Target, PAS fold-4 domain-containing protein from Bradyrhizobium (possibly one domain of it): MTSRFQREFETAVTPLLLVDPRPGLHIVESNHAYAAATMIDPSKVAGEKMFDVFPDNPDDPLADGVANLFASLRTVAQTGQPHAMAIQRYDVRSPNGGFVERYWQPLNSPVLNEAGDLAFILHRVVDVTALHVHRVSES
Starting nanobody, numbered sequentially along the chain: DVQLVESGGGVVQPGGSLRLSCVASGYTFSDYPMGWYRQAPGKEREKVAHILDEDDLDYADSAKGRFTISRDESKNTVYLQMNSLRPEDTAAYYCRALPYPSLTEYWGQGTLVTVSS

A model of the two together, with the target as the first chain:
Amino acid sequence: MTSRFQREFETAVTPLLLVDPRPGLHIVESNHAYAAATMIDPSKVAGEKMFDVFPDNPDDPLADGVANLFASLRTVAQTGQPHAMAIQRYDVRSPNGGFVERYWQPLNSPVLNEAGDLAFILHRVVDVTALHVHRVSES
Amino acid sequence: DVQLVESGGGVVQPGGSLRLSCVASGYTFSDYPMGWYRQAPGKEREKVAHILDEDDLDYADSAKGRFTISRDESKNTVYLQMNSLRPEDTAAYYCRALPYPSLTEYWGQGTLVTVSS
């Protein structure tokens, strides 16, 4: 990963997560915006399996965020092509231990190393919870 | 195009076992998530288990230790082995898939499981 890429990743206002595309889908790095949006400590998640860090909310009987995101990341890893997901409900655990309802607009993109091989998946999200809740209440 | 057909439901006594099958057709990859949901009368549909790949299985708390999800990719079939069944497991059981390339969810029509003494 180049120095320019690293600075842009770290300073972006957009929530960004780097994921290892190999089986296991381990977290490589979270930028500050992603850590803030998902209420994680970015220093404690590097190297962990993504879905150990971000399990489905056990109190939501319809939770499918893990399965949907896994399928998207797997597609990017297999094809080397970006995948823009539909809006996803994916609740996040707060520091107090409970889950908070969230809706996201994800884009998963391949990142190539200097040799041109797939090195990472860049998982970009936008929190659209306020927009989603507003749209439902107006109908 | 994509069809999911569940089978293996039936009536069983408490403590008994059933094996559900979901045969998928009309898609090109079998490595994508598939899983089981259930809906008891008067209740919301709830997740039972997903298989993401062979090493990553995801179970609801109510299923852990009693149910096992598995997949036979050569048959495009996902199984749910249900052991130690209880009356509260009575429900319609539905198969869910996210087939390539759309990654849009597809559902089967369900298979009924009744656990009664």

Every structure described here was modelled and every effect on binding was computed from such models; none was measured.

## Trial 1: Tyr100Leu

The mutation Tyr100Leu, in CDR3, was expected to reduce affinity, and the starting design remained the best design so far. Tyr100 had rested against target Thr79. With leucine in its place, the model gave no dependable placement of the binder, so no new contacts can be described. The loss of tyrosine's larger, aromatic side chain may have weakened this edge of the interface.

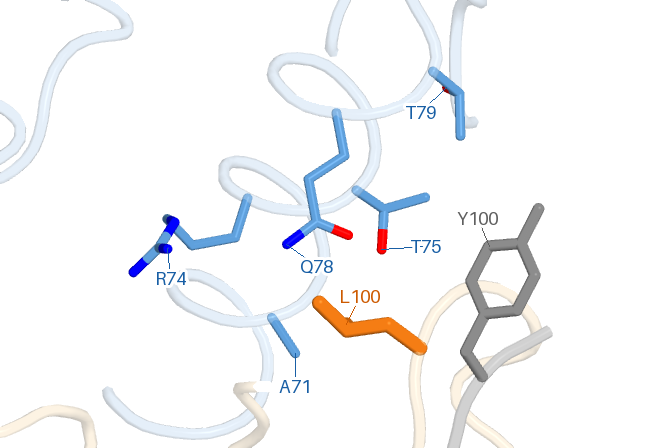
Close-up of Tyr100Leu, with the old side chain in gray, the new one in orange and target residues, including Ala71, Arg74 and Thr79, in blue. Dashes in these pictures mark polar contacts in a single prediction; the description keeps to bonds found in a majority of the models.

## Trial 2: Leu98Pro

Leu98Pro, also in CDR3, was predicted to be harmful and was not carried forward. In the best design so far, Leu98 lay against target Ala67 and Ala71, two small nonpolar helix residues. The modelled position of the proline variant was too uncertain to show what replaced those contacts. Proline is nonpolar too, but its compact, rigid ring probably could not stand in for leucine's flexible side chain.

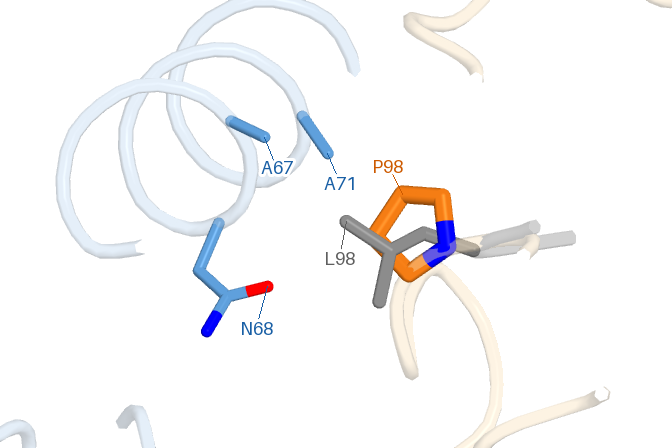
Close-up of Leu98Pro near target residues Ala67, Asn68 and Ala71.

## Trial 3: Asp31Leu/Arg96Tyr

The pair Asp31Leu/Arg96Tyr was expected to reduce affinity, leaving the best design so far unchanged. Asp31, in CDR1, had formed a salt bridge with target Arg74. Arg96, in CDR3, had paired with target Asp64 and hydrogen-bonded to target Asn68. Neither replacement carries a charge, so the loss of these attractions is a plausible reason for the decline. The two mutations were not separated, and the variant's own contacts were unresolved.

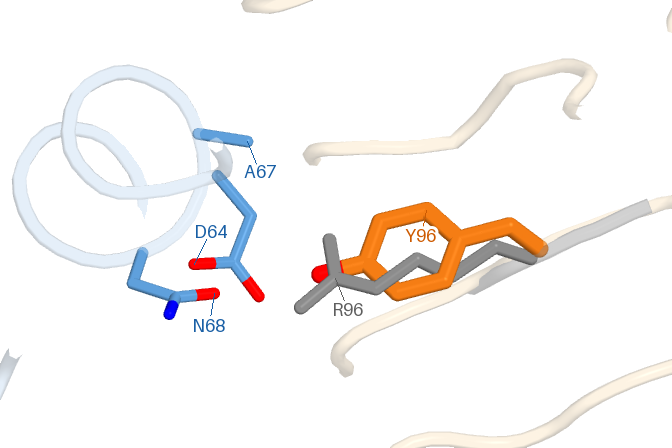
Close-up of Arg96Tyr, laid onto the earlier design's pose, with target residues Asp64, Ala67 and Asn68.

## Trial 4: Asp31Ser/Leu98Gln

Asp31Ser/Leu98Gln was predicted to be harmful, and neither mutation was kept. Serine at position 31 removed the negative charge that had faced target Arg74. Glutamine at position 98 put a polar side chain where leucine had met target Ala67 and Ala71. Either change could plausibly have cost binding, one through charge and the other through polarity, but the trial cannot apportion the effect. No reliable new interface emerged from the model.

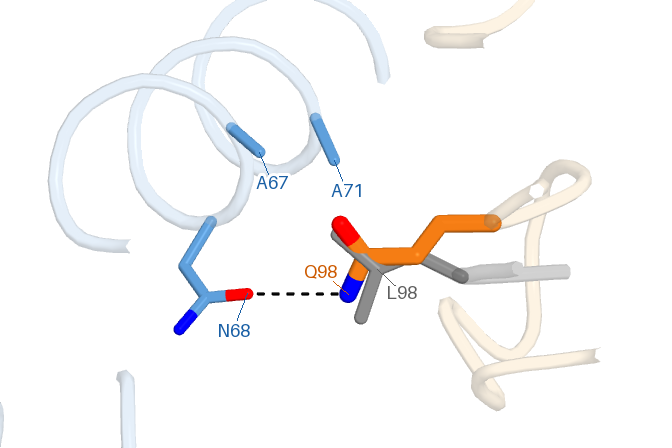
Close-up of Leu98Gln beside target residues Ala67, Asn68 and Ala71.

## Trial 5: Leu103Gly

Leu103Gly was expected to reduce affinity, so Leu103 stayed. This CDR3 residue had made nonpolar contact with target Ala71. Glycine has no side chain beyond a hydrogen atom, and the loss of that contact probably contributed to the poorer result. As a single mutation, it ties the predicted decline to position 103, although the variant's binding arrangement remained unclear.

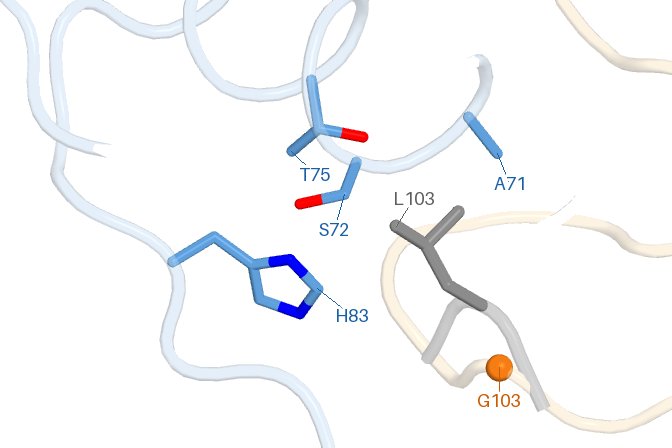
Close-up of Leu103Gly, with target residues Ala71, Ser72, Thr75 and His83.

## Trial 6: Tyr32Gly/Leu98Tyr/Leu103Ala

The triple change Tyr32Gly/Leu98Tyr/Leu103Ala was predicted to be harmful, and the best design so far stood. Tyr32, in CDR1, had contacted target Ala71 and Arg74 and hydrogen-bonded to Thr75 and Gln78. Leu98 and Leu103 had both touched Ala71. Two of the three replacements were much smaller, which may have left the helix poorly covered. The model could not settle the new contacts, and no single mutation can be blamed.

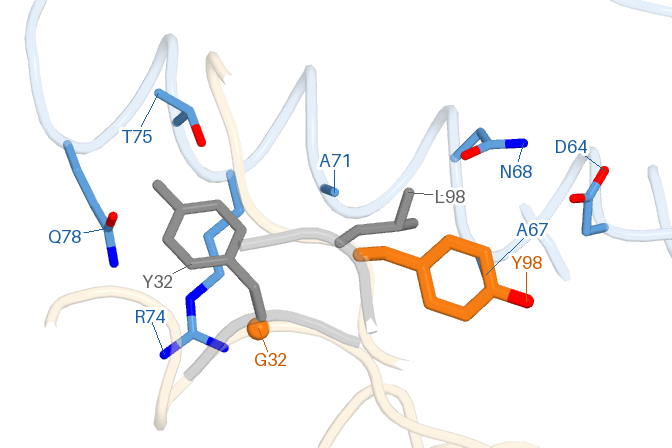
Close-up of Leu98Tyr and Tyr32Gly, with target residues including Ala67, Ala71, Arg74 and Gln78.

## Trial 7: Tyr32Gly/Arg96Ile

Tyr32Gly/Arg96Ile was expected to reduce affinity and was not adopted. Glycine at position 32 gave up tyrosine's ring and its hydrogen bonds to target Thr75 and Gln78. Isoleucine at position 96 could not reproduce arginine's salt bridge with target Asp64 or its hydrogen bond to Asn68. Lost polar and charged interactions are a likely cause, but their separate shares are unknown, as is the variant's exact pose.

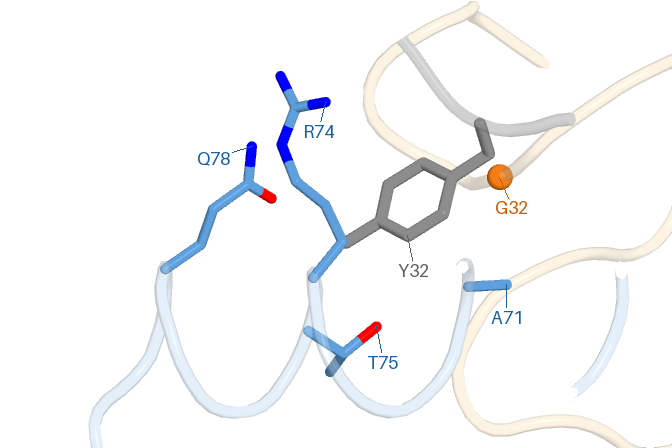
Close-up of Tyr32Gly, laid onto the earlier design's pose, with target residues Ala71, Arg74, Thr75 and Gln78.

## Trial 8: Tyr32Phe/Leu52Ser/Tyr100Pro

Tyr32Phe/Leu52Ser/Tyr100Pro was predicted to be harmful, and the starting residues were retained. Phenylalanine kept the ring at position 32 but lacked the hydroxyl of tyrosine, which had hydrogen-bonded to target Thr75 and Gln78. Leu52, in CDR2, had sat against target Val66 and Phe70, where serine offers a smaller, polar side chain. Tyr100 had touched Thr79. The poorer match to the nonpolar surface may have mattered, but the mutations were tested only together.

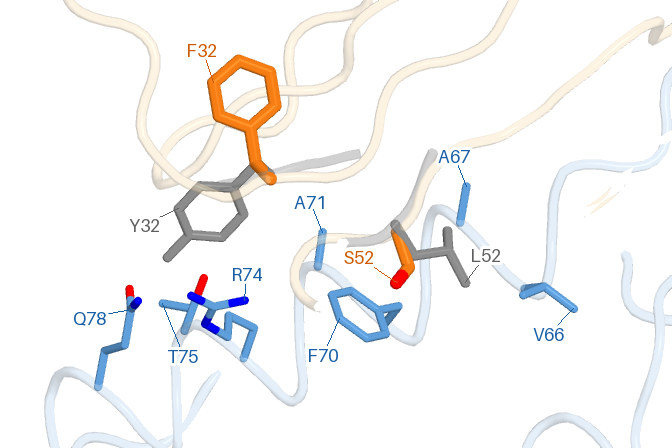
Close-up of Tyr32Phe and Leu52Ser, laid onto the earlier design's pose, with target residues including Val66, Phe70, Thr75 and Gln78.

## Trial 9: Pro33Val/Asp56Met/Glu105Lys

Pro33Val/Asp56Met/Glu105Lys was expected to enhance affinity and became the best design so far. Val33, in CDR1, still met target Ala67 and Phe70. In CDR2, Asp56 gave up a salt bridge with target Lys49, while Met56 contacted Gly24, Leu25, Phe51 and Phe70. In CDR3, Glu105 had been close to the like charge of target Asp64; Lys105 formed a salt bridge with it. Added nonpolar contact and corrected charge plausibly outweighed the loss of Tyr32's contacts with Ala71, Arg74 and Thr75. The contribution of each mutation is unresolved.

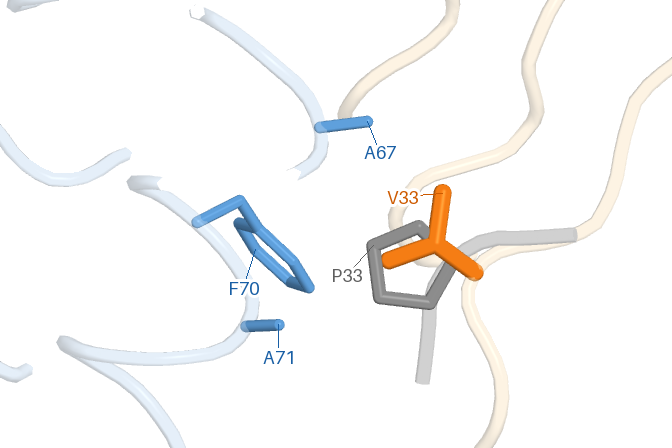
Close-up of Pro33Val, with target residues Ala67, Phe70 and Ala71.

## Trial 10: Tyr100Asn

Tyr100Asn was predicted to be strongly harmful, so the design from Trial 9 was kept. In that design, Tyr100 touched target Ala71, Arg74 and Thr75, a broader contact than at the start. Asparagine is smaller and has no aromatic ring, which may have left this area under-filled. The model yielded no trustworthy replacement contacts. This result applies to asparagine alone in this particular background.

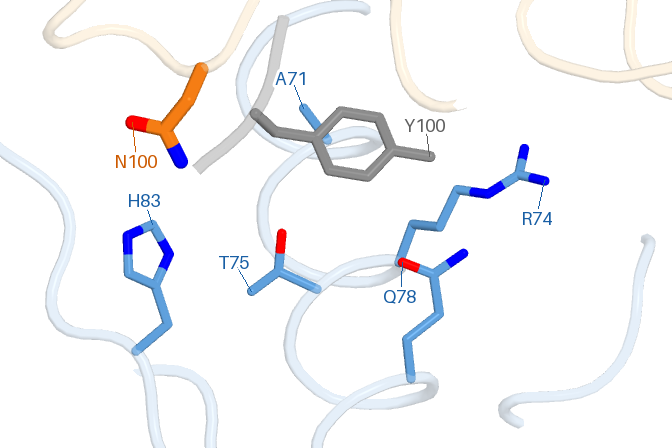
Close-up of Tyr100Asn, with target residues including Ala71, Arg74, Thr75 and His83.

## Trial 11: Asp31Glu/Leu52Gln/Pro101Ile

Asp31Glu/Leu52Gln/Pro101Ile was expected to reduce affinity greatly and was set aside. Glutamate preserved the negative charge that had paired with target Arg74, but on a longer side chain. Leu52 had contacted target Phe70, and Pro101, in CDR3, had contacted Thr75. Placing polar glutamine opposite Phe70 is one plausible source of the loss. The combination does not isolate it, and the variant's interface could not be read with confidence.

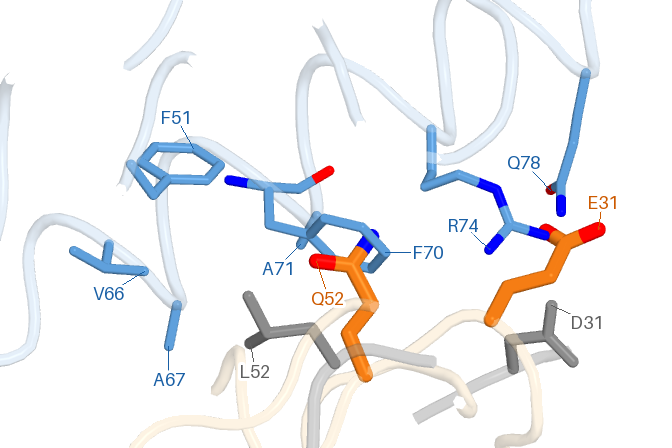
Close-up of Leu52Gln and Asp31Glu, laid onto the earlier design's pose, with target residues including Phe70, Ala71 and Arg74.

## Trial 12: Asp53Lys/Asp58Tyr/Pro101Thr

Asp53Lys/Asp58Tyr/Pro101Thr was predicted to be strongly harmful, and the best design so far did not change. In CDR2, Asp53 had made only marginal contact with target Phe70, while Asp58 had been near the like charge of target Asp56. Pro101 had rested on Thr75. Removing the negative charge at position 58 therefore brought no visible net benefit in this combination. These modest prior contacts do not explain so large a decline, and the new ones were indeterminate.

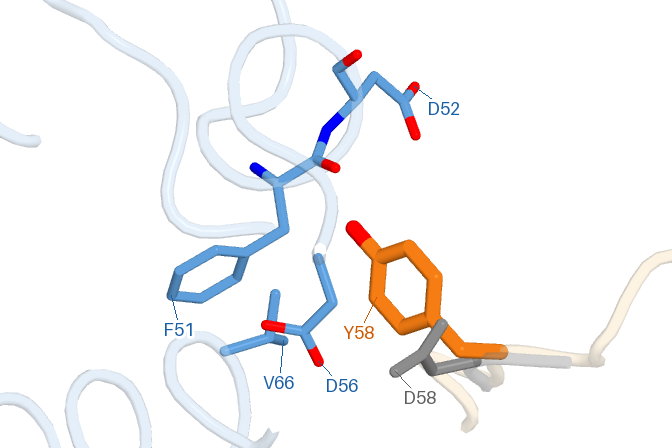
Close-up of Asp58Tyr, laid onto the earlier design's pose, with target residues Phe51, Asp52, Asp56 and Val66.

## Trial 13: Tyr32Leu/Leu98Phe/Pro101Ser

Tyr32Leu/Leu98Phe/Pro101Ser was expected to enhance affinity, and all three mutations were carried forward. Position 32 had no steady target contact before or after. Phe98 kept contact with target Ala67 and Asn68 and added Asp64, while Ser101 retained only a trace of proline's contact with Thr75. Elsewhere, Asp31 hydrogen-bonded to Gln78, Asp53 formed a salt bridge with Arg74, and Tyr100 reached Phe70. These gains may have offset the loss of Lys105's salt bridge with Asp64, but no one mutation can claim the improvement.

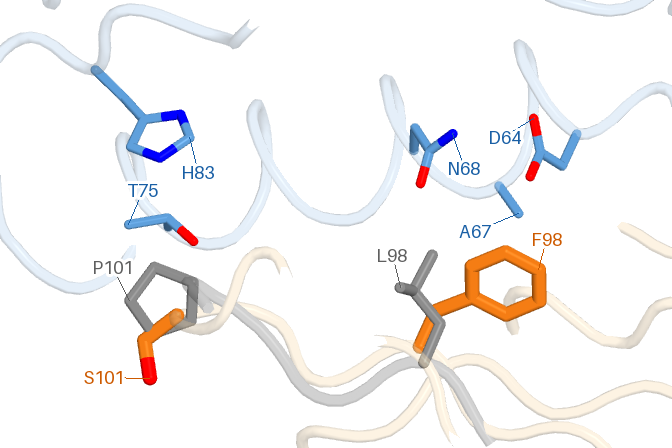
Close-up of Leu98Phe and Pro101Ser, with target residues including Asp64, Ala67, Asn68 and Thr75.

## Trial 14: Phe98Leu

Phe98Leu was predicted to be helpful, and the new design replaced its predecessor as the best design so far. It restored the starting residue at position 98 while keeping the other accepted mutations. Phe98 had touched target Asp64, Ala67 and Asn68; Leu98 met Ala67 and Ala71. Lys105 regained its salt bridge with Asp64, although Val33 lost contact with Ala67 and Asp53 with Phe70. The smaller, aliphatic leucine probably suited the two alanines better.

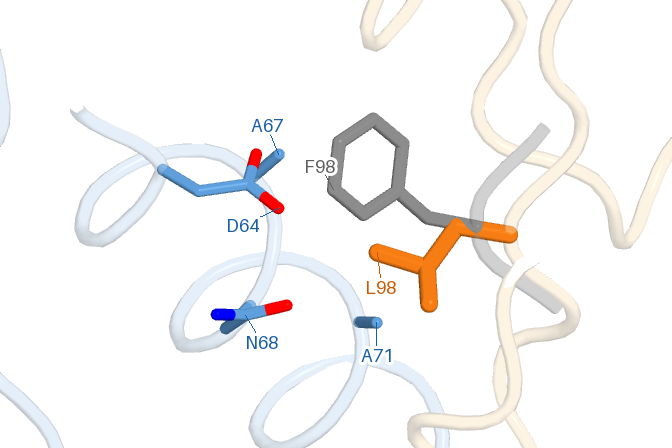
Close-up of Phe98Leu, with target residues Asp64, Ala67, Asn68 and Ala71.

## Trial 15: Pro99Leu/Tyr100Asn

Pro99Leu/Tyr100Asn was expected to enhance affinity and became the best design so far. Position 99 made no steady target contact with either residue. Asn100 kept contact with target Ala71 and Arg74 and the backbone hydrogen bond to Thr75, but lost tyrosine's contacts with Phe70 and Gln78. Ser30 gained a backbone hydrogen bond to Gln78 as Asp31 lost its own bond there, and Met56 touched Leu25. These contacts do not clearly explain the gain. Asparagine had fared badly alone in Trial 10, so its effect appears to depend on the surrounding sequence.

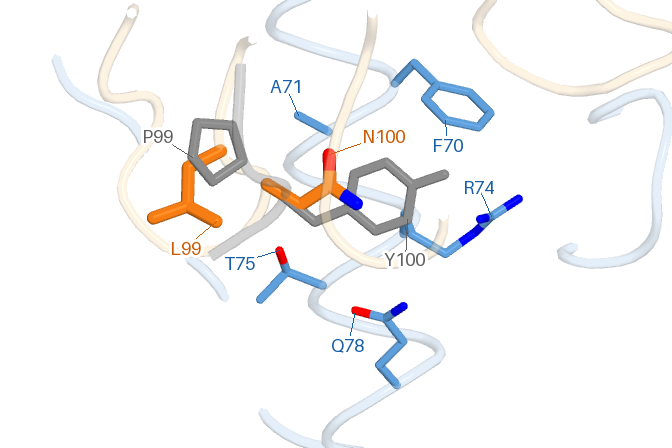
Close-up of Tyr100Asn and Pro99Leu, with target residues including Phe70, Ala71, Arg74 and Thr75.

## Trial 16: Arg96Gln

Arg96Gln was predicted to be harmless, with affinity about the same, and the best design so far kept Arg96. The mutation removed arginine's salt bridge with target Asp64 and left position 96 without steady target contact. Meanwhile, Val33 touched Ala71 and Lys47, in the framework, hydrogen-bonded to the backbone of Ala63. Those gains, together with the remaining salt bridge between Lys105 and Asp64, may have compensated for the lost charge.

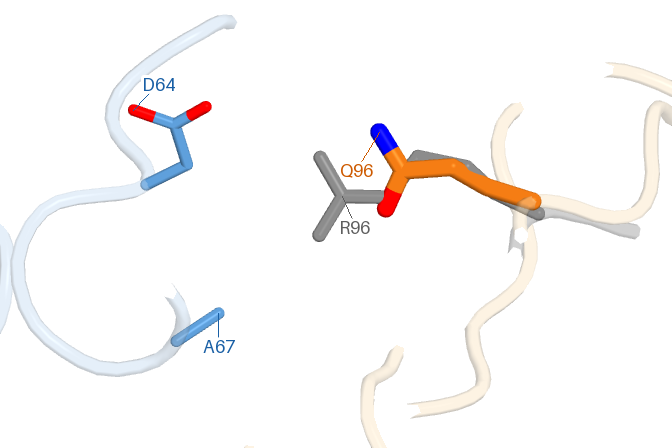
Close-up of Arg96Gln, with target residues Asp64 and Ala67.

## Trial 17: Leu52Ile/Met56Trp/Asn100Ala

Leu52Ile/Met56Trp/Asn100Ala was expected to reduce affinity greatly, and none of it was retained. Ile52 kept target Phe70 but lost Ala67. Trp56 kept only Phe51 of methionine's four partners, losing Gly24, Leu25 and Phe70. Ala100 held Ala71 and the backbone hydrogen bond to Thr75 but lost Arg74. The Ser30 hydrogen bond to Gln78 and the Asp53 salt bridge with Arg74 also disappeared. This broad loss of contact probably underlies the decline, though the mutations' shares are unknown.

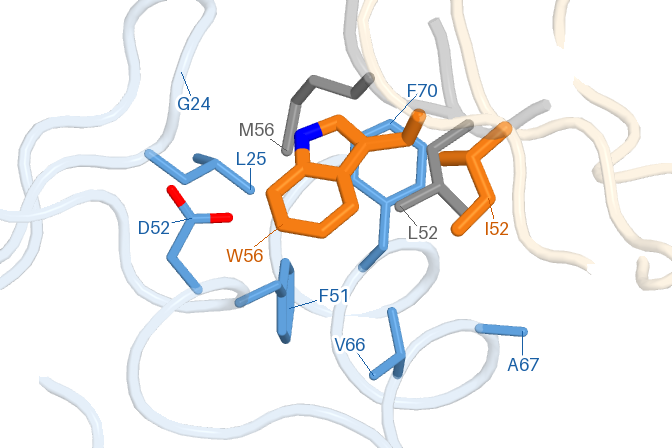
Close-up of Met56Trp and Leu52Ile, with target residues including Gly24, Leu25, Phe51 and Phe70.

## Trial 18: Val33Pro/Leu52Lys/Leu98Gln

Val33Pro/Leu52Lys/Leu98Gln was predicted to be strongly harmful, and the design from Trial 15 remained the best. Val33 had contacted target Phe70, Leu52 had met Ala67 and Phe70, and Leu98 had met Ala67 and Ala71. Charged lysine and polar glutamine are poor matches for these nonpolar partners, a likely reason for the loss. The separate effects, including that of restoring proline, remain unknown because the variant had no well-defined pose.

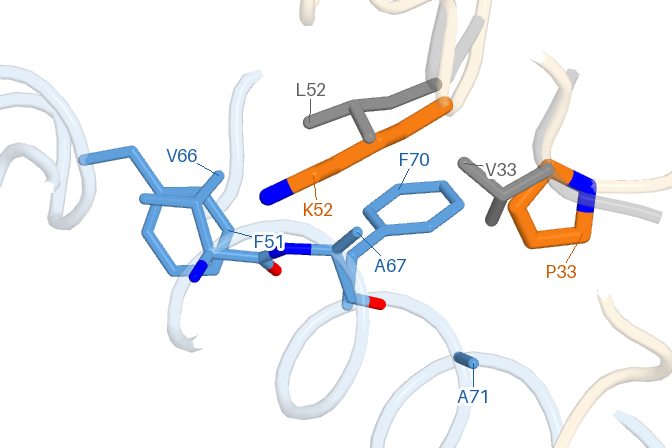
Close-up of Leu52Lys and Val33Pro, laid onto the earlier design's pose, with target residues including Val66, Ala67, Phe70 and Ala71.

## Final design

The overall best was the design from Trial 15, expected to bind far more strongly than the start. It combined Tyr32Leu, Pro33Val, Asp56Met, Pro99Leu, Tyr100Asn, Pro101Ser and Glu105Lys.

Final nanobody: DVQLVESGGGVVQPGGSLRLSCVASGYTFSDLVMGWYRQAPGKEREKVAHILDEDMLDYADSAKGRFTISRDESKNTVYLQMNSLRPEDTAAYYCRALLNSSLTKYWGQGTLVTVSS

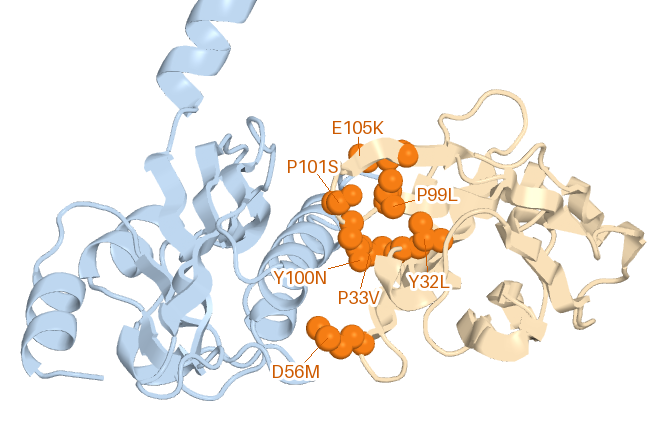
The whole final complex, with the target in pale blue, the binder in pale orange and the side chains that differ from the start as orange spheres.

## What this target wants from a binder

The predictions favor a nonpolar centre on the helix surface formed by target Ala67, Phe70 and Ala71. Leucine at position 98 has the clearest support: proline and phenylalanine each fared worse in single comparisons. Leu103 is also favored over glycine. Leu52 appears valuable, since combinations carrying serine, glutamine, isoleucine or lysine there all declined, but none isolated the position. Val33 and Met56 belonged to a successful combination; methionine's reach to Gly24, Leu25, Phe51 and Phe70 was largely lost with tryptophan.

Around that centre, charge should complement the target. Lys105 suits Asp64 better on simple electrostatic grounds than glutamate, though its benefit was not isolated. Arg96 can also pair with Asp64, yet glutamine was predicted to be harmless in the later design. Asp53 can pair with Arg74, and framework Lys47 with target Asp56; Lys47 was never varied.

Position 100 depends on context: asparagine was harmful alone but accepted alongside Leu99. The predictions advise against polar or charged side chains facing the nonpolar helix surface, glycine at position 103, and like charges near Asp64. Because many mutations were tested together, lessons beyond the single comparisons remain tentative.